# Tuning a nanobody against a LuxR family regulator

The nanobody covers a patch of helix and loop on a LuxR family transcriptional regulator from Gryllotalpicola. The patch brings together an acidic loop near the target's N terminus, the start of the following helix, and a loop rich in leucine and proline toward the C terminus. All structures and binding effects described here are computed, and none has been tested in the laboratory.

Target sequence: MPEPHDDYDLTGRELQILGLLAHGLTAAAIGRYLRISDRTVRKHLENSYRKLHCSDRLVAVDRARAAGLLPKLPIVPPSAEARES

Starting nanobody: QVQLQESGGGLVQAGGSLRLSCAASGRTSSIHAMGWFRQAPGKEREFVAAIFLKYGLTYDADSVKGRFAISRDNAKNTVYLQMNSLKPEDTAVYYCAAKTRRRYSKSSDRYAYWGQGTQVTVSS

The two are predicted to dock like this:
């Protein structure tokens, strides 16, 4: 049998947040963009890291990119807060 | 319960452009994502692009990245595939597909509804 397709069982919200993270946004900036708290963003990231079998932001983004899981997002206006993290 | 109708296929010279459309009808409120797959003769059906309707997330296959773009209209019942810089290798039947499950997937097995396909032929 061919290898099962492993999409890491990520949800649409988790993929959205990973995509924004890959564009350099902080959790706080992601929360403002999505109109949810940064605590909620961090929870989604924790769940995503568990599913991706990692604990590091750079590893998570790299692994998601390698698996083709990072979405193409519309132009996101950068903010000073997003760049400093 | 969902019907998908592709249009916009045809014959085009290499380097040219085409825009495919896929109109969804029926119980469209159940659709979570729509996408495009293609199948060339003797090859397996391959993922081209998808859009997750609730979040507006888009995905492109590496083979078409930078050349194809998926989008949708404001009514959210029609998706488009803009195909630029076409190559002979893009020749295939292009299928529109829709899925009702929330989880992301590039696997055709996860898509419940399919169109009849539209032929795209790129000549050199």
């Amino acid at each position: 049998m061919p290898e099962p397709h492993d999409d890491y069982d990520l949800t649409g919200r988790e993929l959205q947040i990973l995509g924004l993270l890959a564009h350099g946004l902080t959790a706080a900036a992601i929360g403002r963009y999505l109109r949810i708290s940064d605590r909620t963003v961090r929870k989604h990231l924790e769940n995503s890291y568990r599913k991706l079998h990692c604990s590091d932001r750079l590893v998570a983004v790299d692994r998601a990119r390698a698996a083709g899981l990072l979405p193409k997002l519309p132009i996101v206006p950068p903010s000073a807060e997003a760049r400093e993290s | 319960q969902v019907q998908l109708q592709e249009s916009g296929g045809g014959l085009v010279q290499a380097g040219g452009s085409l825009r495919l459309s896929c109109a969804a009808s029926g119980r469209t409120s159940s659709i979570h994502a729509m996408g495009w797959f293609r199948q060339a003769p003797g090859k397996e059906r391959e993922f081209v692009a998808a859009i997750f309707l609730k979040y507006g997330l888009t995905y492109d296959a590496d083979s078409v990245k930078g050349r194809f773009a998926i989008s949708r209209d404001n009514a959210k019942n029609t998706v488009y595939l803009q195909m630029n810089s076409l190559k002979p290798e893009d020749t295939a039947v292009y299928y529109c597909a829709a899925k009702t499950r929330r989880r992301y997937s590039k696997s055709s097995d996860r898509y419940a509804y399919w169109g009849q396909g539209t032929q795209v032929t790129v000549s050199s």

Residues are numbered sequentially along each chain, not by an antibody scheme. In the starting design, CDR2 residues Y55 and L57 rest on the target helix, while T58, Y59 and framework residue D60 hold the target loop from L69 to K72. CDR3 reaches the acidic loop, where binder R103 forms a salt bridge with target D9. Each design is built on and compared with the baseline, the best design so far.

## Design 1

Three mutations come together: Y to H at position 55, S to G at position 105 and S to N at position 107. Predicted binding is reduced. In the baseline, Y55 lies against target G12, R13 and Q16, S105 hydrogen-bonds to target D7, and S107 meets target H5. The variant cannot be placed reliably, and no single mutation can be blamed.

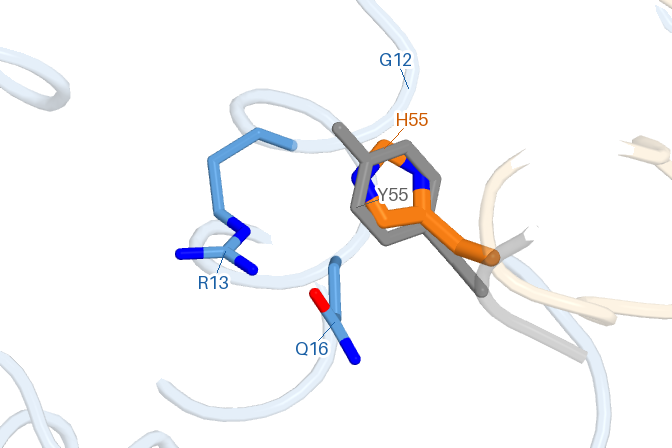
Y to H at position 55, with the old side chain in gray, the new one in orange, and target G12, R13 and Q16 in blue. Each close-up shows one of several predicted models, with close polar atoms joined by dashes; the discussion ignores those that don't recur across predictions.

## Design 2

On its own, Y to D at position 55 is expected to hurt. A short, charged side chain replaces the broad ring that covers target G12, R13 and Q16. The new pose is uncertain, but lost packing is a plausible cause, and the nearby positive charge of target R13 apparently does not compensate.

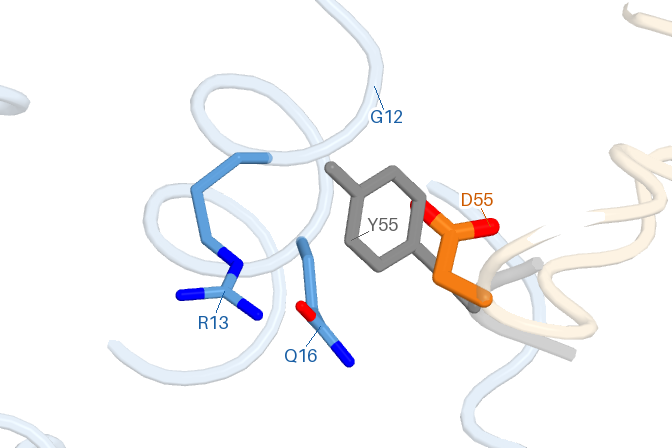
Y to D at position 55, beside target G12, R13 and Q16.

## Design 3

With D to S at position 109, in CDR3, predicted binding is essentially unchanged. D109 has no lasting contact with the target, which may be why its charge is dispensable, although the variant's placement is uncertain. The starting design remains the baseline.

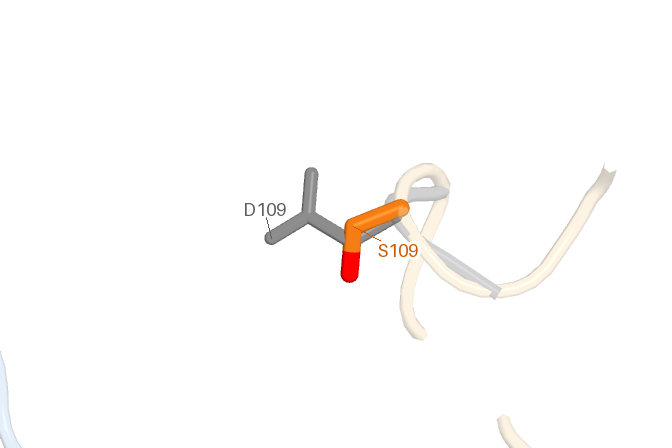
D to S at position 109, laid onto the earlier pose, with no target residue close enough to draw.

## Design 4

This design combines F to L at position 52, Y to F at position 104 and K to R at position 106. The modelled interaction gets stronger. In CDR2, L52 brushes target G12 and L15, whereas F52 has no consistent contact. In CDR3, F104 keeps the tyrosine's packing against target L15 and L69 but no longer meets D7.

K106 only grazes target A67 and G68, while R106 hydrogen-bonds to the G68 backbone. Arginine's long reach suits an exposed carbonyl, and phenylalanine suits a leucine patch, but the individual contributions cannot be separated. All three mutations enter the baseline.

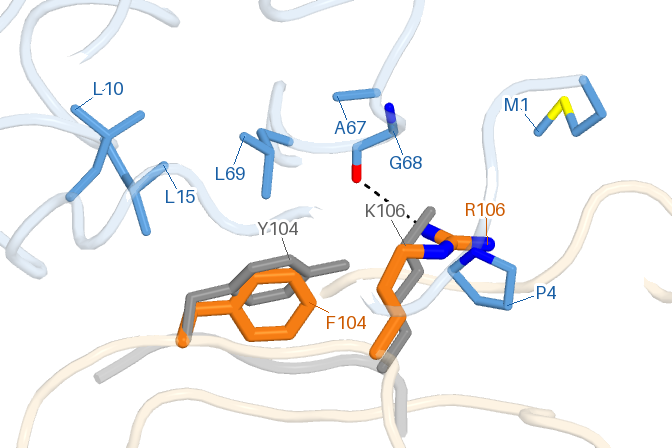
Y to F at position 104 and K to R at position 106, with target residues including L15, A67, G68 and L69.

## Design 5

Pairing H to F at position 32 with D to S at position 109 is expected to give a much stronger binder. H32, in CDR1, makes no steady contact, but F32 settles against target G12. Glycine has no side chain, so it leaves a stretch of helix backbone open for a flat, nonpolar ring to cover.

Neither residue at position 109 engages the target, and that mutation alone makes little difference in design 3, so F32 probably supplies the gain. Both mutations are carried forward.

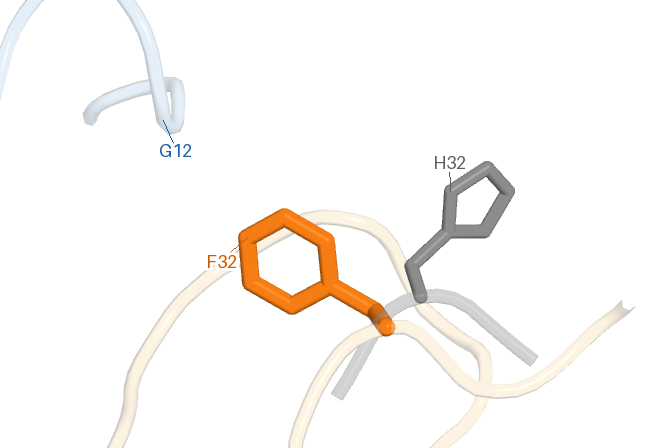
H to F at position 32, next to target G12.

## Design 6

When L to Q at position 57 joins R to L at position 103, the modelled interaction gets much weaker. Baseline L57 nestles among target L15, Q16 and P71. R103 lies along target D9, L10 and T11, holding D9 through both a salt bridge and a hydrogen bond to its backbone.

No dependable pose emerges for the variant. It puts a polar group at a largely nonpolar site and removes the charge from an ion pair, and either could be costly.

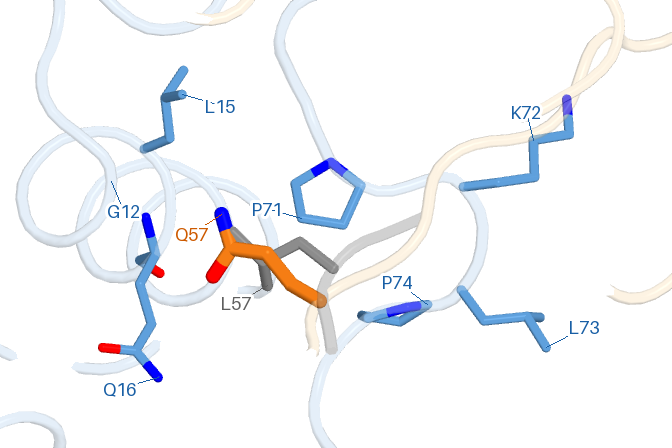
L to Q at position 57, among target residues including L15, Q16 and P71.

## Design 7

R to M at position 102 and R to E at position 103 are together predicted to be harmful. M102, like the arginine, only skims target L10 and T11, adding a light touch on G12. E103 still lies against target D9 but loses the salt bridge and hydrogen bond.

Reversing the charge removes a possible repulsion from target K51, yet sets one acid beside another. New bonds appear elsewhere, from the F104 backbone to that of target L10, from S105 to target D7 and from R110 to target D9, but they seem insufficient to offset the loss.

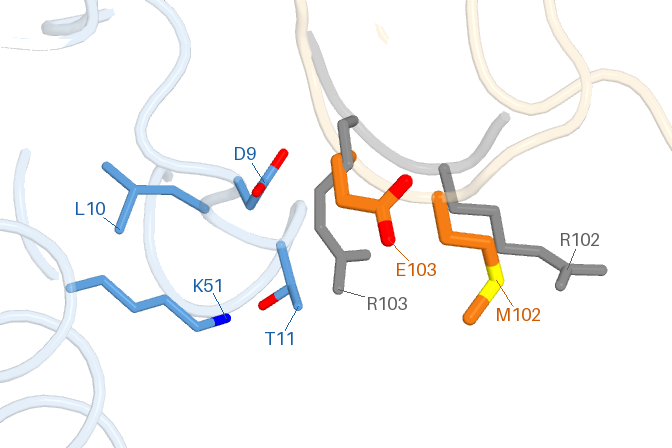
R to E at position 103 and R to M at position 102, with target D9, L10, T11 and K51.

## Design 8

The mutations are Y to T at position 55 and G to Y at position 56, and predicted binding is sharply reduced. In the baseline, Y55 covers target G12 and R13, while G56 sits at the edge of target K72 and P74. The variant has no trustworthy placement. Removing the ring may cost packing, and replacing a flexible glycine may distort CDR2.

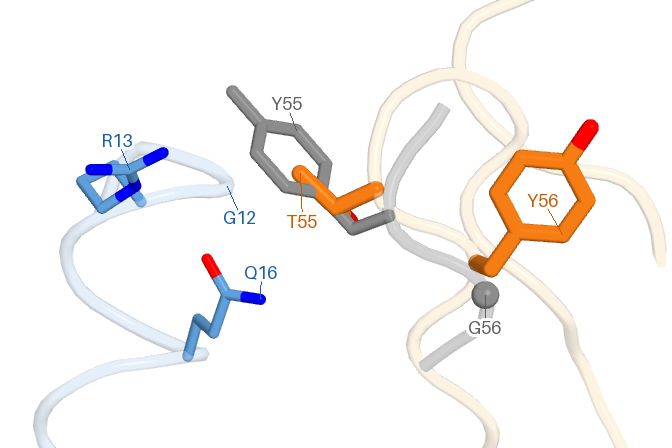
Y to T at position 55 and G to Y at position 56, near target G12, R13 and Q16.

## Design 9

A lone L to S at position 57 is expected to hurt badly. Leucine spans the target's helix and C-terminal loop by touching L15, Q16 and P71, whereas serine reaches only P71. This suggests that the site needs enough nonpolar bulk to fill the space between them.

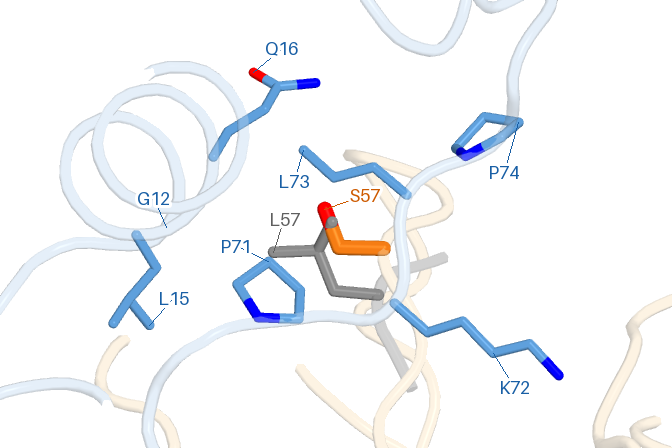
L to S at position 57, with surrounding target residues including L15, Q16 and P71.

## Design 10

R to K at position 110 is predicted to be harmless, though it brings no gain. R110 forms a salt bridge with target D7, and lysine keeps the charge without holding any contact. That ion pair appears to contribute little, as is common for salt bridges exposed to water. The baseline keeps R110.

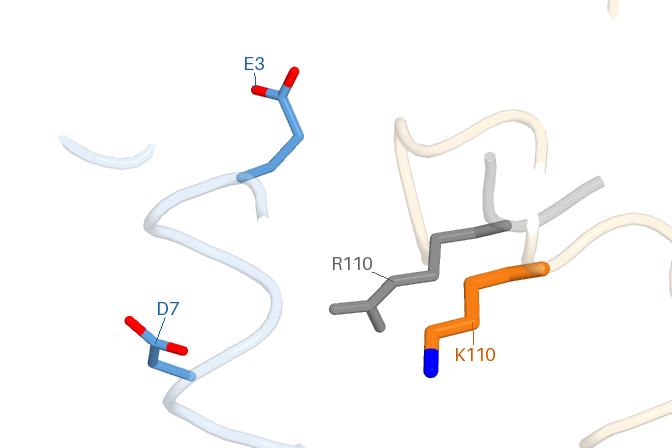
R to K at position 110, near target E3 and D7.

## Design 11

Three starting residues return through F to H at position 32, R to K at position 106 and S to D at position 109. The result is expected to be a much weaker binder. H32 gives up the packing on target G12, and K106 loses the hydrogen bond to target G68, merely brushing it and D6. Position 109 stays out of contact. The loss fits useful roles for F32 and R106 without telling them apart.

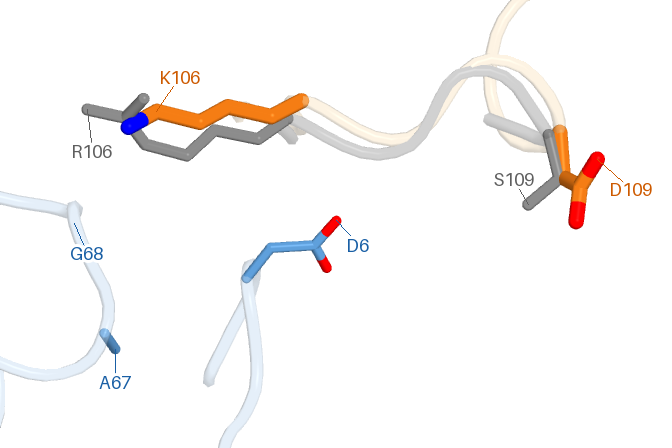
R to K at position 106 and S to D at position 109, with target D6, A67 and G68.

## Design 12

R to K at position 102, in CDR3, is expected to help. Arginine grazes target L10 and T11, and lysine does the same while also brushing G12. The charge is preserved, and contacts this faint do not explain the gain. K102 joins the baseline.

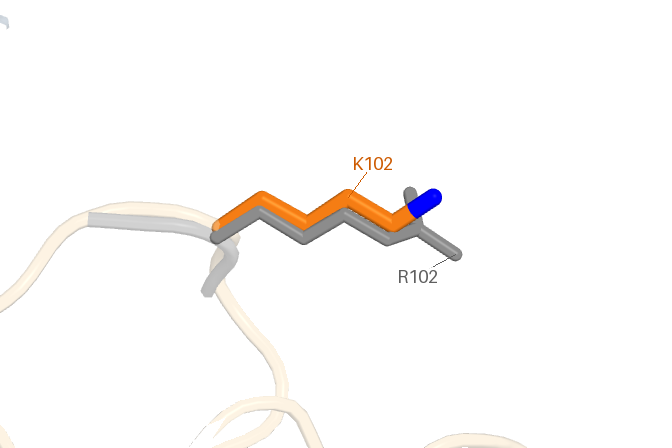
R to K at position 102, with no target residue near enough to be drawn.

## Design 13

After F to Q at position 32, the modelled interaction gets far weaker. Glutamine fails to hold the contact with target G12, and a salt bridge between binder R101 and target D9 also disappears. Since histidine misses G12 too, the site seems to prefer a nonpolar ring, which may also steady the neighbouring CDR3.

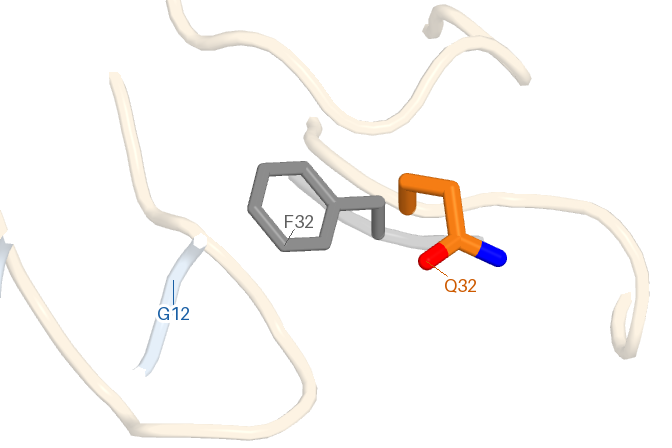
F to Q at position 32, beside target G12.

## Design 14

Y to V at position 55 is predicted to be very harmful. Valine keeps the contact with target G12 but not R13, and binder R101 again loses its salt bridge to target D9. Nonpolar character alone appears inadequate here. Tyrosine's length and broad face probably matter, in keeping with the earlier replacements at this position.

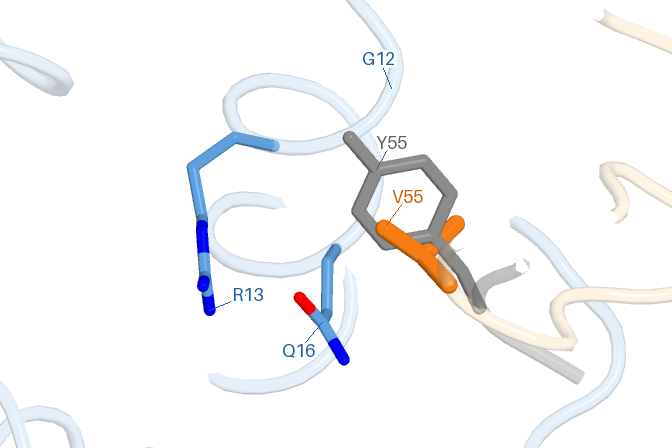
Y to V at position 55, with target G12, R13 and Q16.

## Design 15

Combining Y to L at position 59 with R to A at position 110 leaves predicted binding about the same. L59 stays against target L69 and P71 but loses tyrosine's contact with L70 and its hydrogen bond to the L69 backbone. A110 drops the contact that R110 makes with target E3 in this baseline.

Elsewhere, R103 loses its hydrogen bond to the backbone of target D9. Meanwhile, F104 gains a backbone hydrogen bond with target L10 and packing against L15, and R106 meets target H5. These shifts may cancel out, and neither mutation is kept.

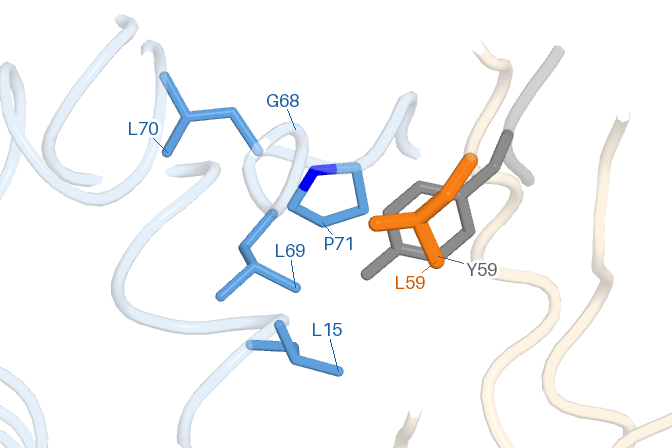
Y to L at position 59, with target residues including L69, L70 and P71.

## Design 16

With F to H at position 104 and R to S at position 110, predicted binding is greatly reduced. F104 rests on target L69, whereas H104 meets target L15 instead, and S110 loses the contact with target E3. F32 also leaves target G12, and R106 loses its hydrogen bond to target G68. Because position 110 tolerates other replacements, the more polar ring at 104 is the likelier cause, though it is not tested alone.

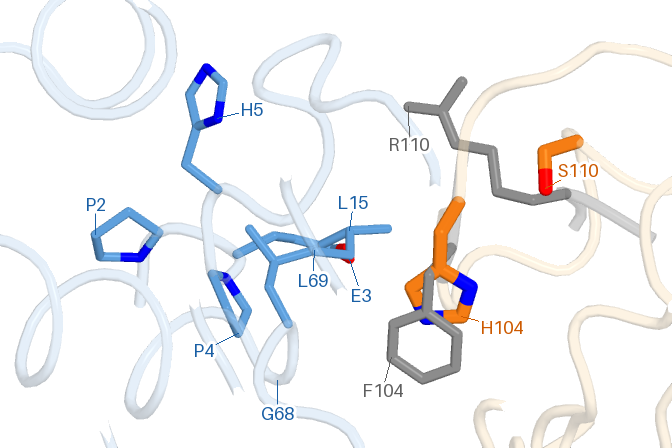
F to H at position 104 and R to S at position 110, with target residues including E3, L15 and L69.

## The final design

Design 12 is the best overall and is expected to be a much stronger binder than the starting nanobody. It carries L52, F104 and R106 from design 4, F32 and S109 from design 5, and its own K102. Its interface is modelled with confidence.

Final sequence: QVQLQESGGGLVQAGGSLRLSCAASGRTSSIFAMGWFRQAPGKEREFVAAILLKYGLTYDADSVKGRFAISRDNAKNTVYLQMNSLKPEDTAVYYCAAKTRKRFSRSSSRYAYWGQGTQVTVSS

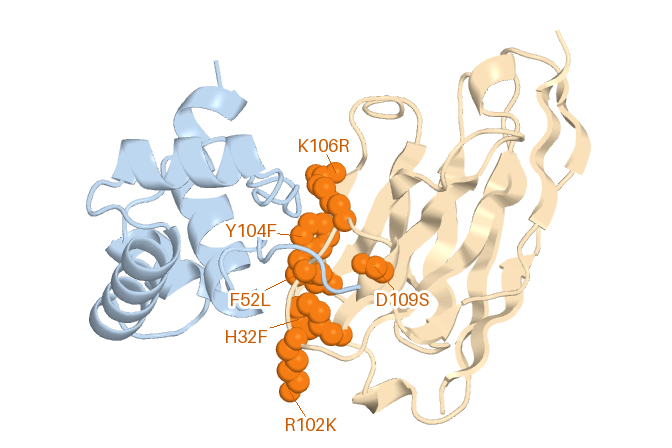
The whole final complex, with the target in pale blue, the binder in pale orange and the side chains that differ from the start as orange spheres.

## What this target wants from a binder

The predictions favor broad packing over the start of the target helix. Single mutations support this most clearly at three binder positions: phenylalanine at 32 over target G12, tyrosine at 55 across target G12 and R13, and leucine at 57 between target L15 and P71.

Around that core, they favor arginine at 103 for target D9, a nonpolar ring at 104 against target L69, and arginine at 106 for the backbone of target G68, although this evidence comes from combined mutations. Lysine is preferred to arginine at 102 for unclear reasons. Binder T58 and D60 hold target K72, and binder R101 pairs with target D9, but these positions are never varied.

Binder positions 59, 109 and 110 appear more forgiving. The changes to avoid, by these predictions, are smaller or more polar side chains at 32, 55 and 57 and, less certainly, a polar residue such as histidine at 104 or loss of the positive charge at 103.